# Editing a minibinder against the ribosomal silencing factor RsfS

The binder covers a patch of Liquorilactobacillus RsfS where several strands lie beside a helical stretch. Aromatic and aliphatic side chains make up much of this surface, with polar and charged groups among them.

The target sequence: MKNLKLLKTIVNAADDKHAEDIVILDVQQLTAVADQFVIMQADSQRQVQAIAEEIEEKVTAEDYQISQIDGKNSKSWVLIDLGDVIVHIFQTETRKFYNLEKLWSQAPQLDLGQLTE

The starting minibinder, 70 residues long: QFPIPGYLGAQILKEGVKKNPDALSSEEKSNLIEFVDKRIIDVLSDKSDSEKRRKALEALIELKSYLEQN

Co-folded model of the target and the binder:
Amino acid sequence: MKNLKLLKTIVNAADDKHAEDIVILDVQQLTAVADQFVIMQADSQRQVQAIAEEIEEKVTAEDYQISQIDGKNSKSWVLIDLGDVIVHIFQTETRKFYNLEKLWSQAPQLDLGQLTE
Amino acid sequence: QFPIPGYLGAQILKEGVKKNPDALSSEEKSNLIEFVDKRIIDVLSDKSDSEKRRKALEALIELKSYLEQN
Repeated sequence: MKNLKLLKTIVNAADDKHAEDIVILDVQQLTAVADQFVIMQADSQRQVQAIAEEIEEKVTAEDYQISQIDGKNSKSWVLIDLGDVIVHIFQTETRKFYNLEKLWSQAPQLDLGQLTE
Repeated sequence: QFPIPGYLGAQILKEGVKKNPDALSSEEKSNLIEFVDKRIIDVLSDKSDSEKRRKALEALIELKSYLEQN
């Protein structure tokens, strides 16, 4: 699995802040934008912010570089660009509206069981 | 309110719609076009970095084009 250590860091940080419904899409064969999308949700803007901050803290502690973070002001859809991996943190209603999993349904979903340790 | 975050958000939506244009219903497409139009107006009003602004605008215009083809 490409980017396994980074994906573990992201998922564990998200779990620590109780992110819900974490899905990882393998987009390597579909786009040049990234290798994986990590998609998750939270019920409030405050929780979205807390998740984003925890992920930022943990990935930088592991010496990964953040290229940019978008959407921090609205906290409705926060994007963390880590180069090979893009993290999507949605407020629940925003996730339902954009439905990225439906748009990107050709991408295989990766098994989270290998990432939660 | 469902703001599209930056150039990258617009690009991801654009590529997703291009690859799977039938994923959205006509109503969902109309709703997304409305938000894309609002985001284009916001980008045109923004005094930020002109390169990031131009990339975001291009992606949003392309996204709108793909949404309107169906």

All the structures and binding effects here are predicted by computation, and none is measured. A script chooses the edits, always in the binder, and each mutant is compared with the template, the best design so far.

## V17A/L32A

Problem: Val17 in the binder's first helix rests on target Leu103, and Leu32 in its second helix on target Tyr98. What happens when both become alanine?

Solution: The pair is predicted to be harmful and is dropped. Ala17 only grazes Leu103, and Ala32 only grazes target Phe97. Lost hydrophobic packing is the likely cost, at either site or both.

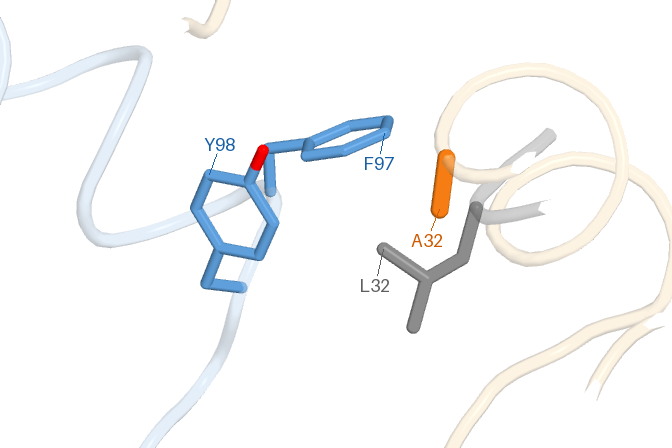
L32A beside target Phe97 and Tyr98, with the old side chain gray, the new one orange and target residues blue. Each close-up shows one of several predicted models, with close polar atoms joined by dashes; only those that persist from model to model count as bonds in the text.

## L13M/E15K

Problem: In the first helix, binder Leu13 lies against target Trp77 and Tyr98, while Glu15 hydrogen-bonds to target Thr31 and touches Trp104. How do methionine and lysine compare?

Solution: The predicted effect is negative, so the template stays. Met13 keeps both aromatic partners and adds target Leu103. Lys15 touches target Val33 and Trp104 but lacks the Thr31 bond, a plausible loss that this pair cannot isolate.

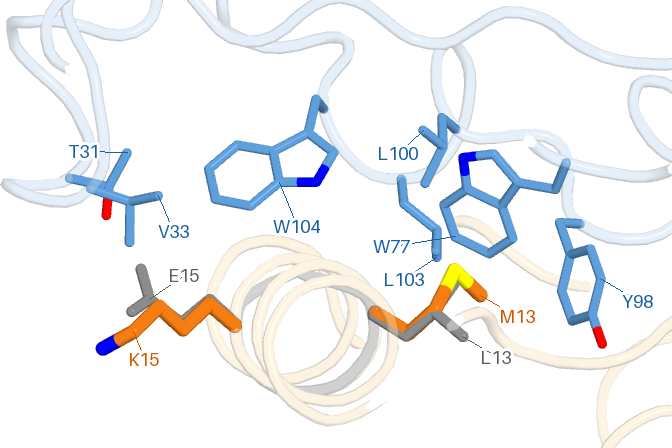
L13M/E15K among target Thr31, Trp77, Tyr98 and Trp104.

## K19M

Problem: Binder Lys19, at the end of the first helix, touches target Leu30 and Trp104 and hydrogen-bonds to the Leu30 backbone. What does uncharged methionine do here?

Solution: K19M is predicted to be harmless, but is not adopted. Met19 keeps the packing and adds target Gln106, including a backbone hydrogen bond that may offset the bond lost at Leu30.

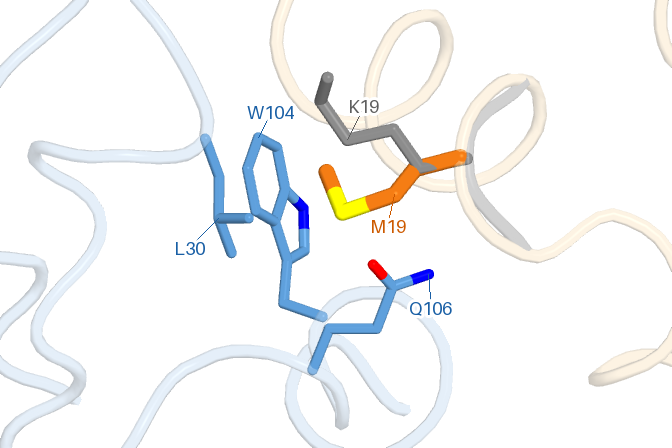
K19M with target Leu30, Trp104 and Gln106.

## K19Q

Problem: What if the same lysine, against target Leu30 and Trp104, becomes a neutral but polar glutamine?

Solution: This edit is predicted to be helpful, and the mutant becomes the template. Gln19 stays on Trp104 and hydrogen-bonds to the backbone of target Leu103. Binder Asn20 shifts its bond from the backbone of target Lys102 to that of Leu103, and binder Ile12 trades Trp104 for target Leu79. The amide may suit the exposed backbone, though the wider rearrangement could also contribute.

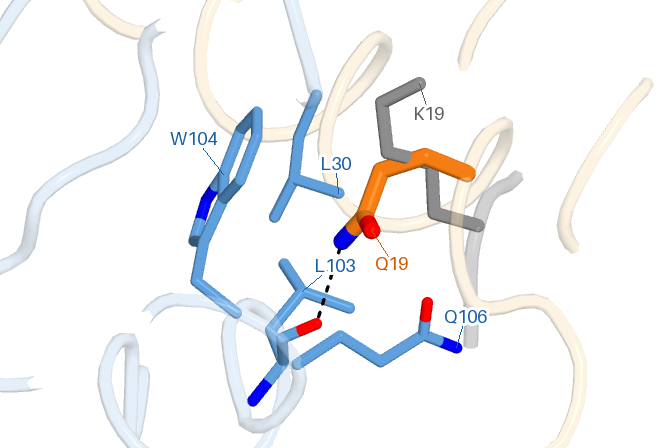
K19Q with target Leu30, Leu103 and Trp104.

## Q19L/F35A

Problem: Binder Gln19 now engages target Leu103 and Trp104, and Phe35 in the second helix meets target Phe97. What follows from leucine and alanine in their places?

Solution: The predicted effect is positive, and both edits enter the template. Leu19 nestles against target Leu30 and Trp104, with a backbone hydrogen bond to Gln106, while Ala35 still reaches Phe97. Binder Ile12 and Asn20 recover their earlier contacts. Leucine plausibly suits its nonpolar neighbors, but methionine makes similar contacts without a gain, so F35A may matter too.

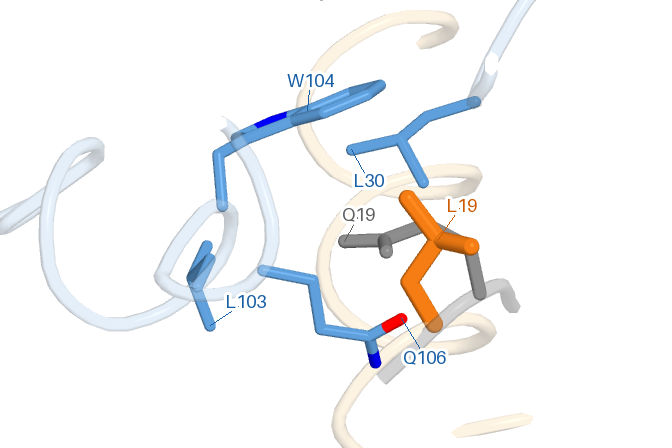
Q19L with target Leu30, Trp104 and Gln106.

## F2P

Problem: Phe2, in the binder's opening loop, spans target Glu93, Thr94, Phe97 and Tyr98, and its backbone hydrogen-bonds to Tyr98. How does proline fare?

Solution: The predicted effect is neutral, and the template is unchanged. Pro2 gives up only Glu93. Its compact ring and the surviving backbone bond seem to be enough.

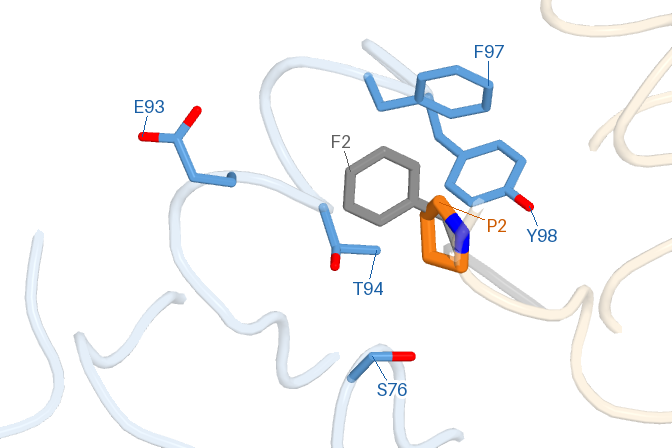
F2P with target Glu93, Thr94, Phe97 and Tyr98.

## L8Y/L19A

Problem: Binder Leu8, in the first helix, sits on target strand residues Leu79, Asp81 and Ile86. Binder Leu19 contacts target Leu30, Trp104 and Gln106. What if the first grows to tyrosine and the second shrinks to alanine?

Solution: Together they are predicted to be harmful, and neither is kept. Tyr8 touches target Gln68 and Leu79, Ala19 merely brushes Gln106, and binder Ile12 loses Trp104. Uncovering that tryptophan may be the cost, as may fitting a bulky ring against the strands.

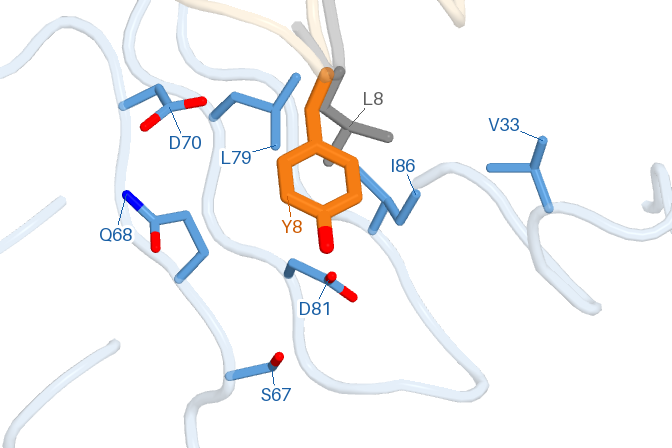
L8Y with target Gln68, Leu79, Asp81 and Ile86.

## L8T/E15Q

Problem: Binder Leu8 covers target Leu79, Asp81 and Ile86, and binder Glu15 engages target Thr31 and Trp104. What do threonine and glutamine change?

Solution: The edits are predicted to be harmless, though not carried forward. Thr8 retains only Leu79, while Gln15 preserves both the Thr31 hydrogen bond and the Trp104 contact. This suggests that position 15 can do without a negative charge.

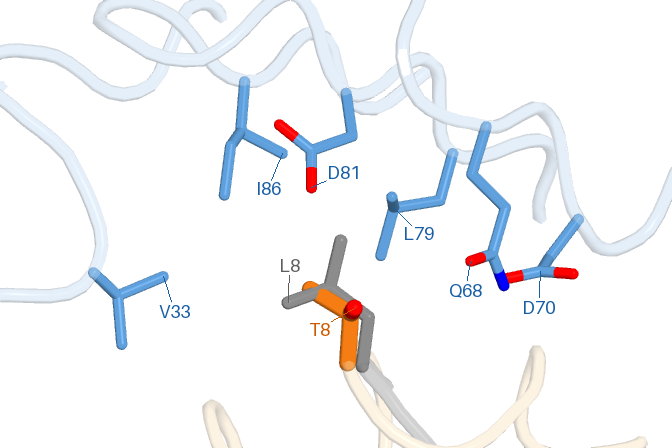
L8T with target Leu79, Asp81 and Ile86.

## N20L/A35Y

Problem: Asn20, in the loop after the binder's first helix, hydrogen-bonds to target Ser105 and the Lys102 backbone. Binder Ala35 touches target Phe97. How do leucine and tyrosine perform there?

Solution: The predicted effect is strongly negative, and the template stands. Leu20 only skims the target, while Tyr35 still meets Phe97. A leucine side chain cannot make asparagine's hydrogen bonds, which is the likelier explanation, although tyrosine's bulk may contribute.

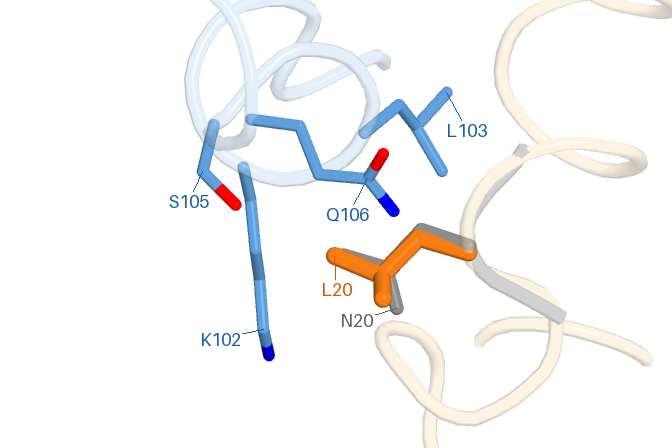
N20L with target Lys102, Leu103, Ser105 and Gln106.

## I12V/A23Y

Problem: Binder Ile12, in the first helix, sits among target Phe37, Ile86, His88, Leu100 and Trp104. Binder Ala23, in a loop, touches target Lys102 and bonds to it through the backbone. What happens with valine and tyrosine?

Solution: The combination is predicted to be harmful and is set aside. Val12 no longer packs against Ile86 or Trp104. Tyr23 gains target Leu103 but loses the Lys102 bond, and binder Leu24 comes off Leu103. An underfilled pocket or a disturbed loop could explain the result.

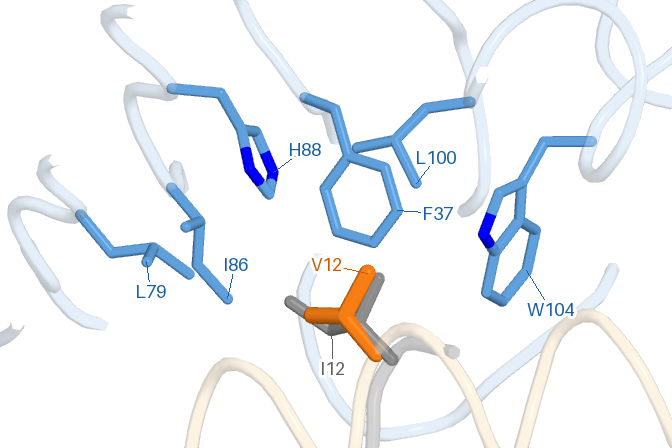
I12V with target Phe37, Ile86, Leu100 and Trp104.

## I12Y/E15Y

Problem: Binder Ile12 occupies that same pocket, and Glu15 bonds to target Thr31 beside Trp104. What if both become tyrosine?

Solution: The predicted effect is negative, leaving the template as it is. Tyr12 touches target Val33, Phe37 and Ile86 but stops packing against His88, Leu100 and Trp104. Tyr15 lies on Val33 and Trp104 without the Thr31 bond. Poorer pocket fit and the missing bond are both candidate causes.

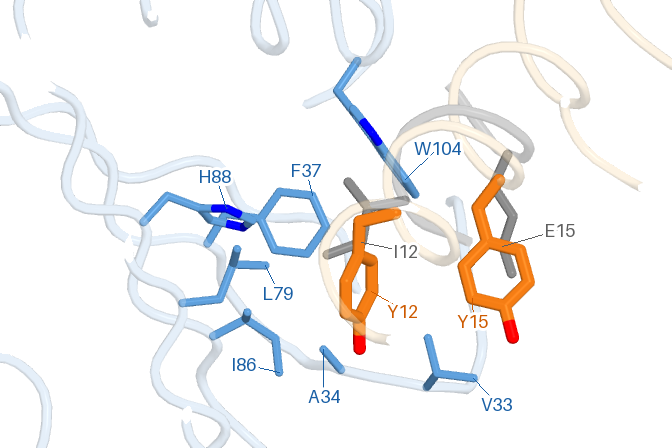
I12Y/E15Y with target Val33, Phe37, Ile86 and Trp104.

## P3G/L32Q

Problem: Pro3 in the binder's opening loop lightly brushes target Ser74, Ser76, Trp77 and Tyr98, and binder Leu32 leans on Tyr98. How do glycine and glutamine compare?

Solution: They are predicted to be harmless, and the template is retained. Gly3 stays peripheral. Gln32 touches Tyr98 and target Phe97 and hydrogen-bonds to the latter's backbone. That may balance losses elsewhere, including the salt bridge from binder Glu28 to target Lys102.

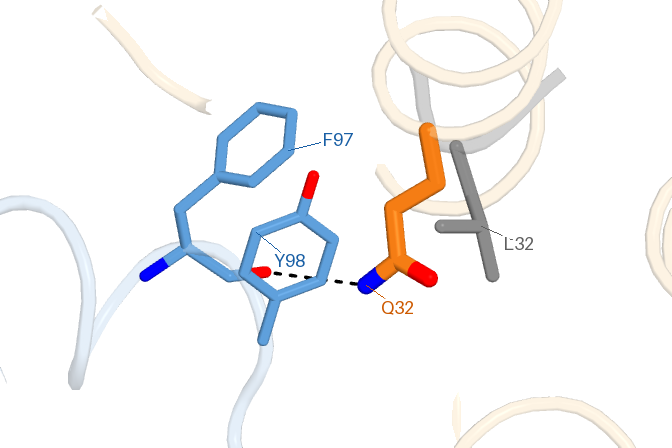
L32Q with target Phe97 and Tyr98.

## V17I/A35I

Problem: Binder Val17 contacts target Leu103, and binder Ala35 contacts target Phe97. What does a larger isoleucine do at each site?

Solution: The predicted effect is neutral, so neither edit is adopted. Both isoleucines keep the same partners, and the salt bridge to target Lys102 again disappears. These sites appear to have room for extra carbon without rewarding it.

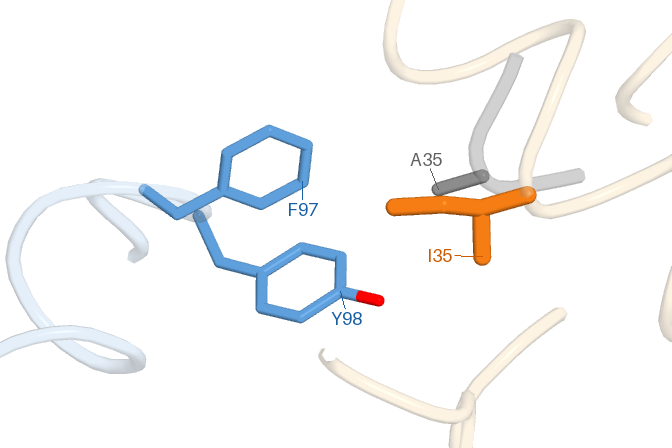
A35I with target Phe97 and Tyr98.

## P3F/K52E

Problem: Binder Pro3 makes glancing contacts around target Ser74, and Lys52 in the binder's third helix just reaches target Gln68. What comes of phenylalanine at the first and glutamate at the second?

Solution: The pair is predicted to be harmless and does not replace the template. Phe3 rests on Ser74, while Glu52 sits near the like charge of target Asp70. Both effects may be small, or they may cancel.

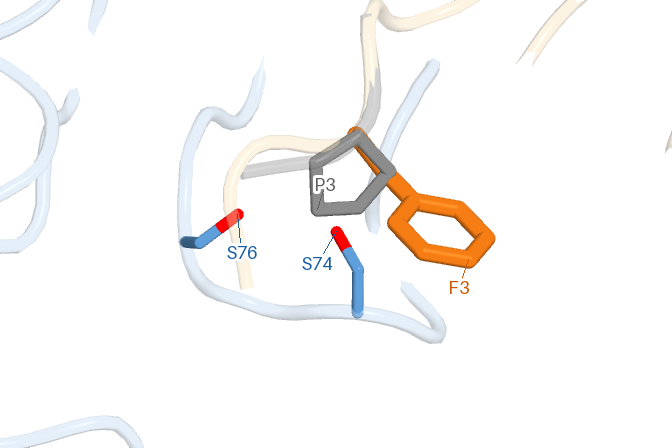
P3F with target Ser74 and Ser76.

## Q1R/L13N

Problem: The binder's terminal Gln1 grazes target Ser76, and Leu13 lies against target Trp77 and Tyr98. What happens when they become arginine and asparagine?

Solution: The edits are predicted to be very harmful and are discarded. The mutant cannot be placed reliably on the target, so its contacts offer no explanation. A short polar residue facing aromatic rings is a reasonable suspect, but Q1R cannot be excluded.

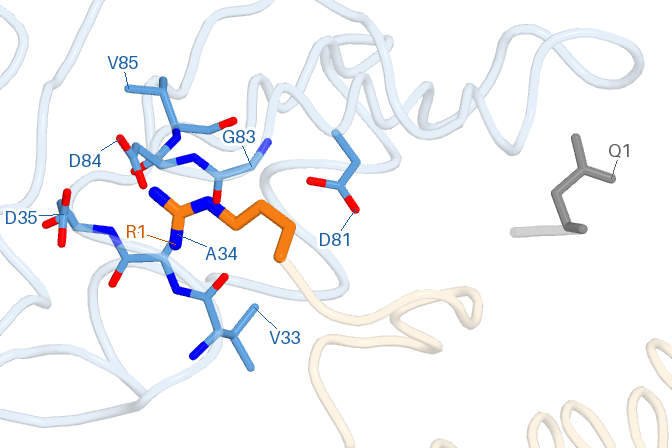
Q1R laid onto the template's pose, with target Val33, Asp35, Asp81 and Asp84.

## N31D

Problem: Asn31 in the binder's second helix touches target Phe97. Does it matter if this amide becomes a charged aspartate?

Solution: The predicted effect is neutral, and the template keeps asparagine. Asp31 makes the same contact, probably because the two side chains are so alike in shape.

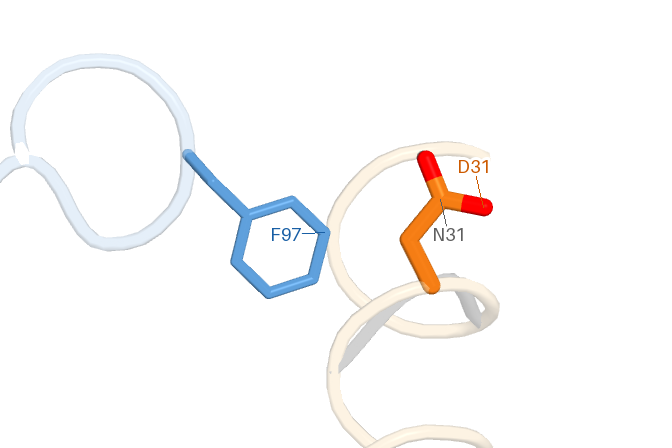
N31D beside target Phe97.

## L8I/D42F

Problem: Binder Leu8 sits on target Leu79, Asp81 and Ile86, whereas Asp42 in the binder's second helix has no consistent target partner. What do isoleucine and phenylalanine bring?

Solution: The pair is predicted to be helpful, and this mutant becomes the template. Ile8 keeps Leu79 and Asp81 but loses Ile86, and Phe42 also finds no steady partner. The contacts do not explain the gain, and neither edit can take the credit alone.

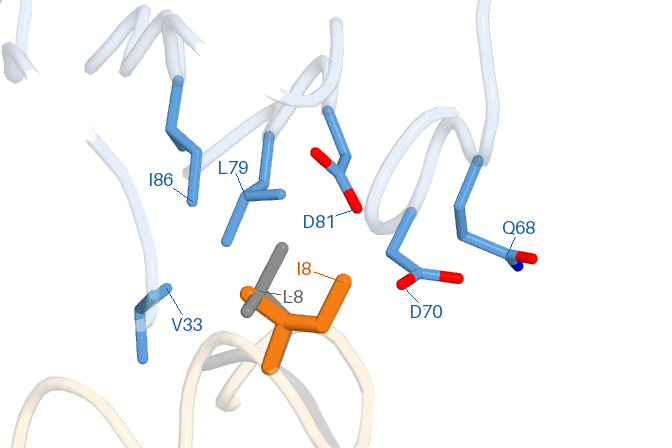
L8I with target Leu79, Asp81 and Ile86.

## F2L/G16I

Problem: Binder Phe2 spans target Glu93, Thr94, Phe97 and Tyr98, while Gly16 in the first helix lightly touches target Leu103 and Trp104. How do leucine and isoleucine fare?

Solution: The predicted effect is strongly negative, and the mutant is dropped. No trustworthy bound arrangement emerges. Since position 2 accepts proline, suspicion falls on Ile16, which may crowd the target where glycine has no side chain, but neither edit is tested alone.

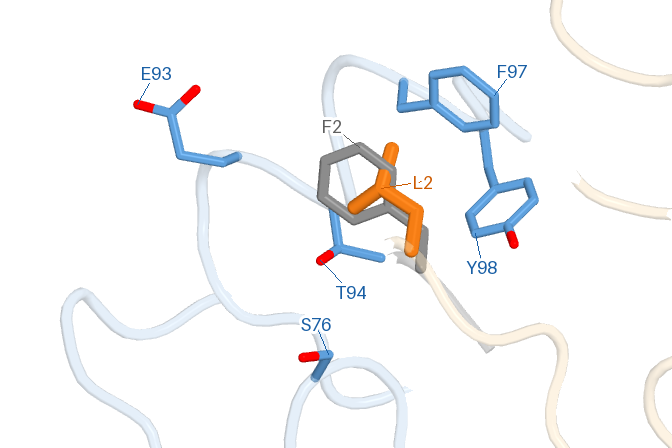
F2L laid onto the template's pose, with target Glu93, Thr94, Phe97 and Tyr98.

## P5E/E15R

Problem: Pro5 in the binder's opening loop rests on target Asp70, Trp77 and Leu79. Binder Glu15 bonds to target Thr31 and touches Trp104. What if they become glutamate and arginine?

Solution: This change is predicted to be very harmful, so the template holds. Glu5 leaves the strands to touch target Gly71 and hydrogen-bond to Ser74, and Arg15 keeps only Trp104. Glutamate probably suits neither the nonpolar patch nor acidic Asp70, and losing the Thr31 bond may add to the cost.

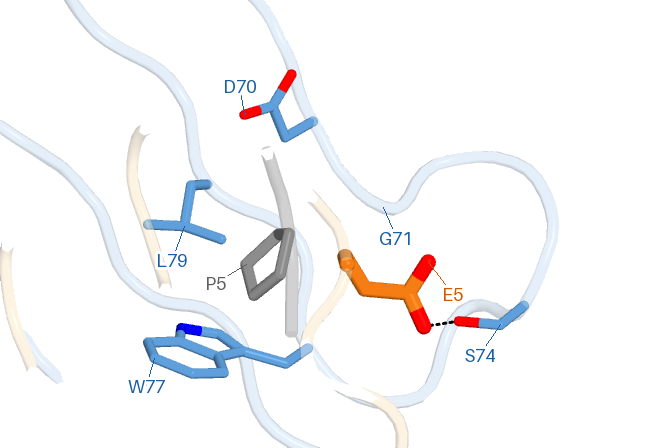
P5E with target Asp70, Gly71, Ser74, Trp77 and Leu79.

## The final design: L8I/K19L/F35A/D42F

The best design overall is the last template: QFPIPGYIGAQILKEGVKLNPDALSSEEKSNLIEAVDKRIIFVLSDKSDSEKRRKALEALIELKSYLEQN

Relative to the start, the predicted effect of its edits is strongly positive, and its interface is modelled with confidence.

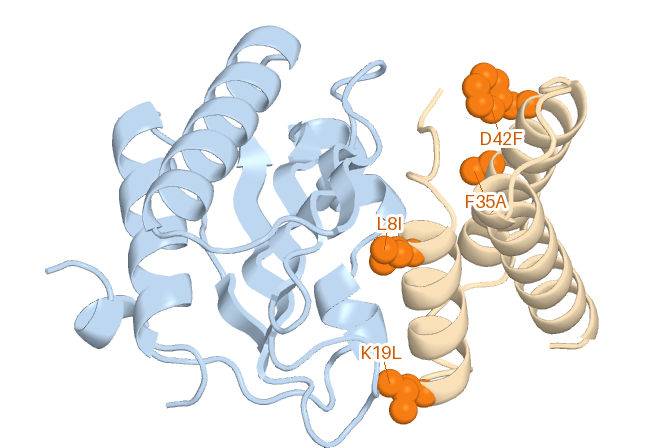
The whole final complex, with the target pale blue, the binder pale orange and side chains that differ from the start as orange spheres.

## What RsfS wants from a binder

The predictions favor a closely fitted nonpolar core. Binder Pro5 and Ile8 cover the strands around target Leu79, and binder Ile12 fills the pocket by target Phe37, Leu100 and Trp104. Binder Leu13 meets target Trp77 and Tyr98, Val17 meets target Leu103, and Leu19 lies against target Leu30 and Trp104, although glutamine also serves at position 19.

Around this core they favor specific hydrogen bonds: glutamate or glutamine at binder position 15 for target Thr31, and asparagine at 20 for target Ser105 and the Lys102 backbone. Binder positions 2, 3, 31 and 32 accept some variety, and alanine is enough at 35.

Most edits come in pairs, so the warnings are tentative. The predictions disfavor mutants that resize Ile12, put an acid at position 5 or a short polar residue at 13, add bulk at 8 or 16, trim 17, 19 or 32 to alanine, or give up the hydrogen bonds at 15 and 20.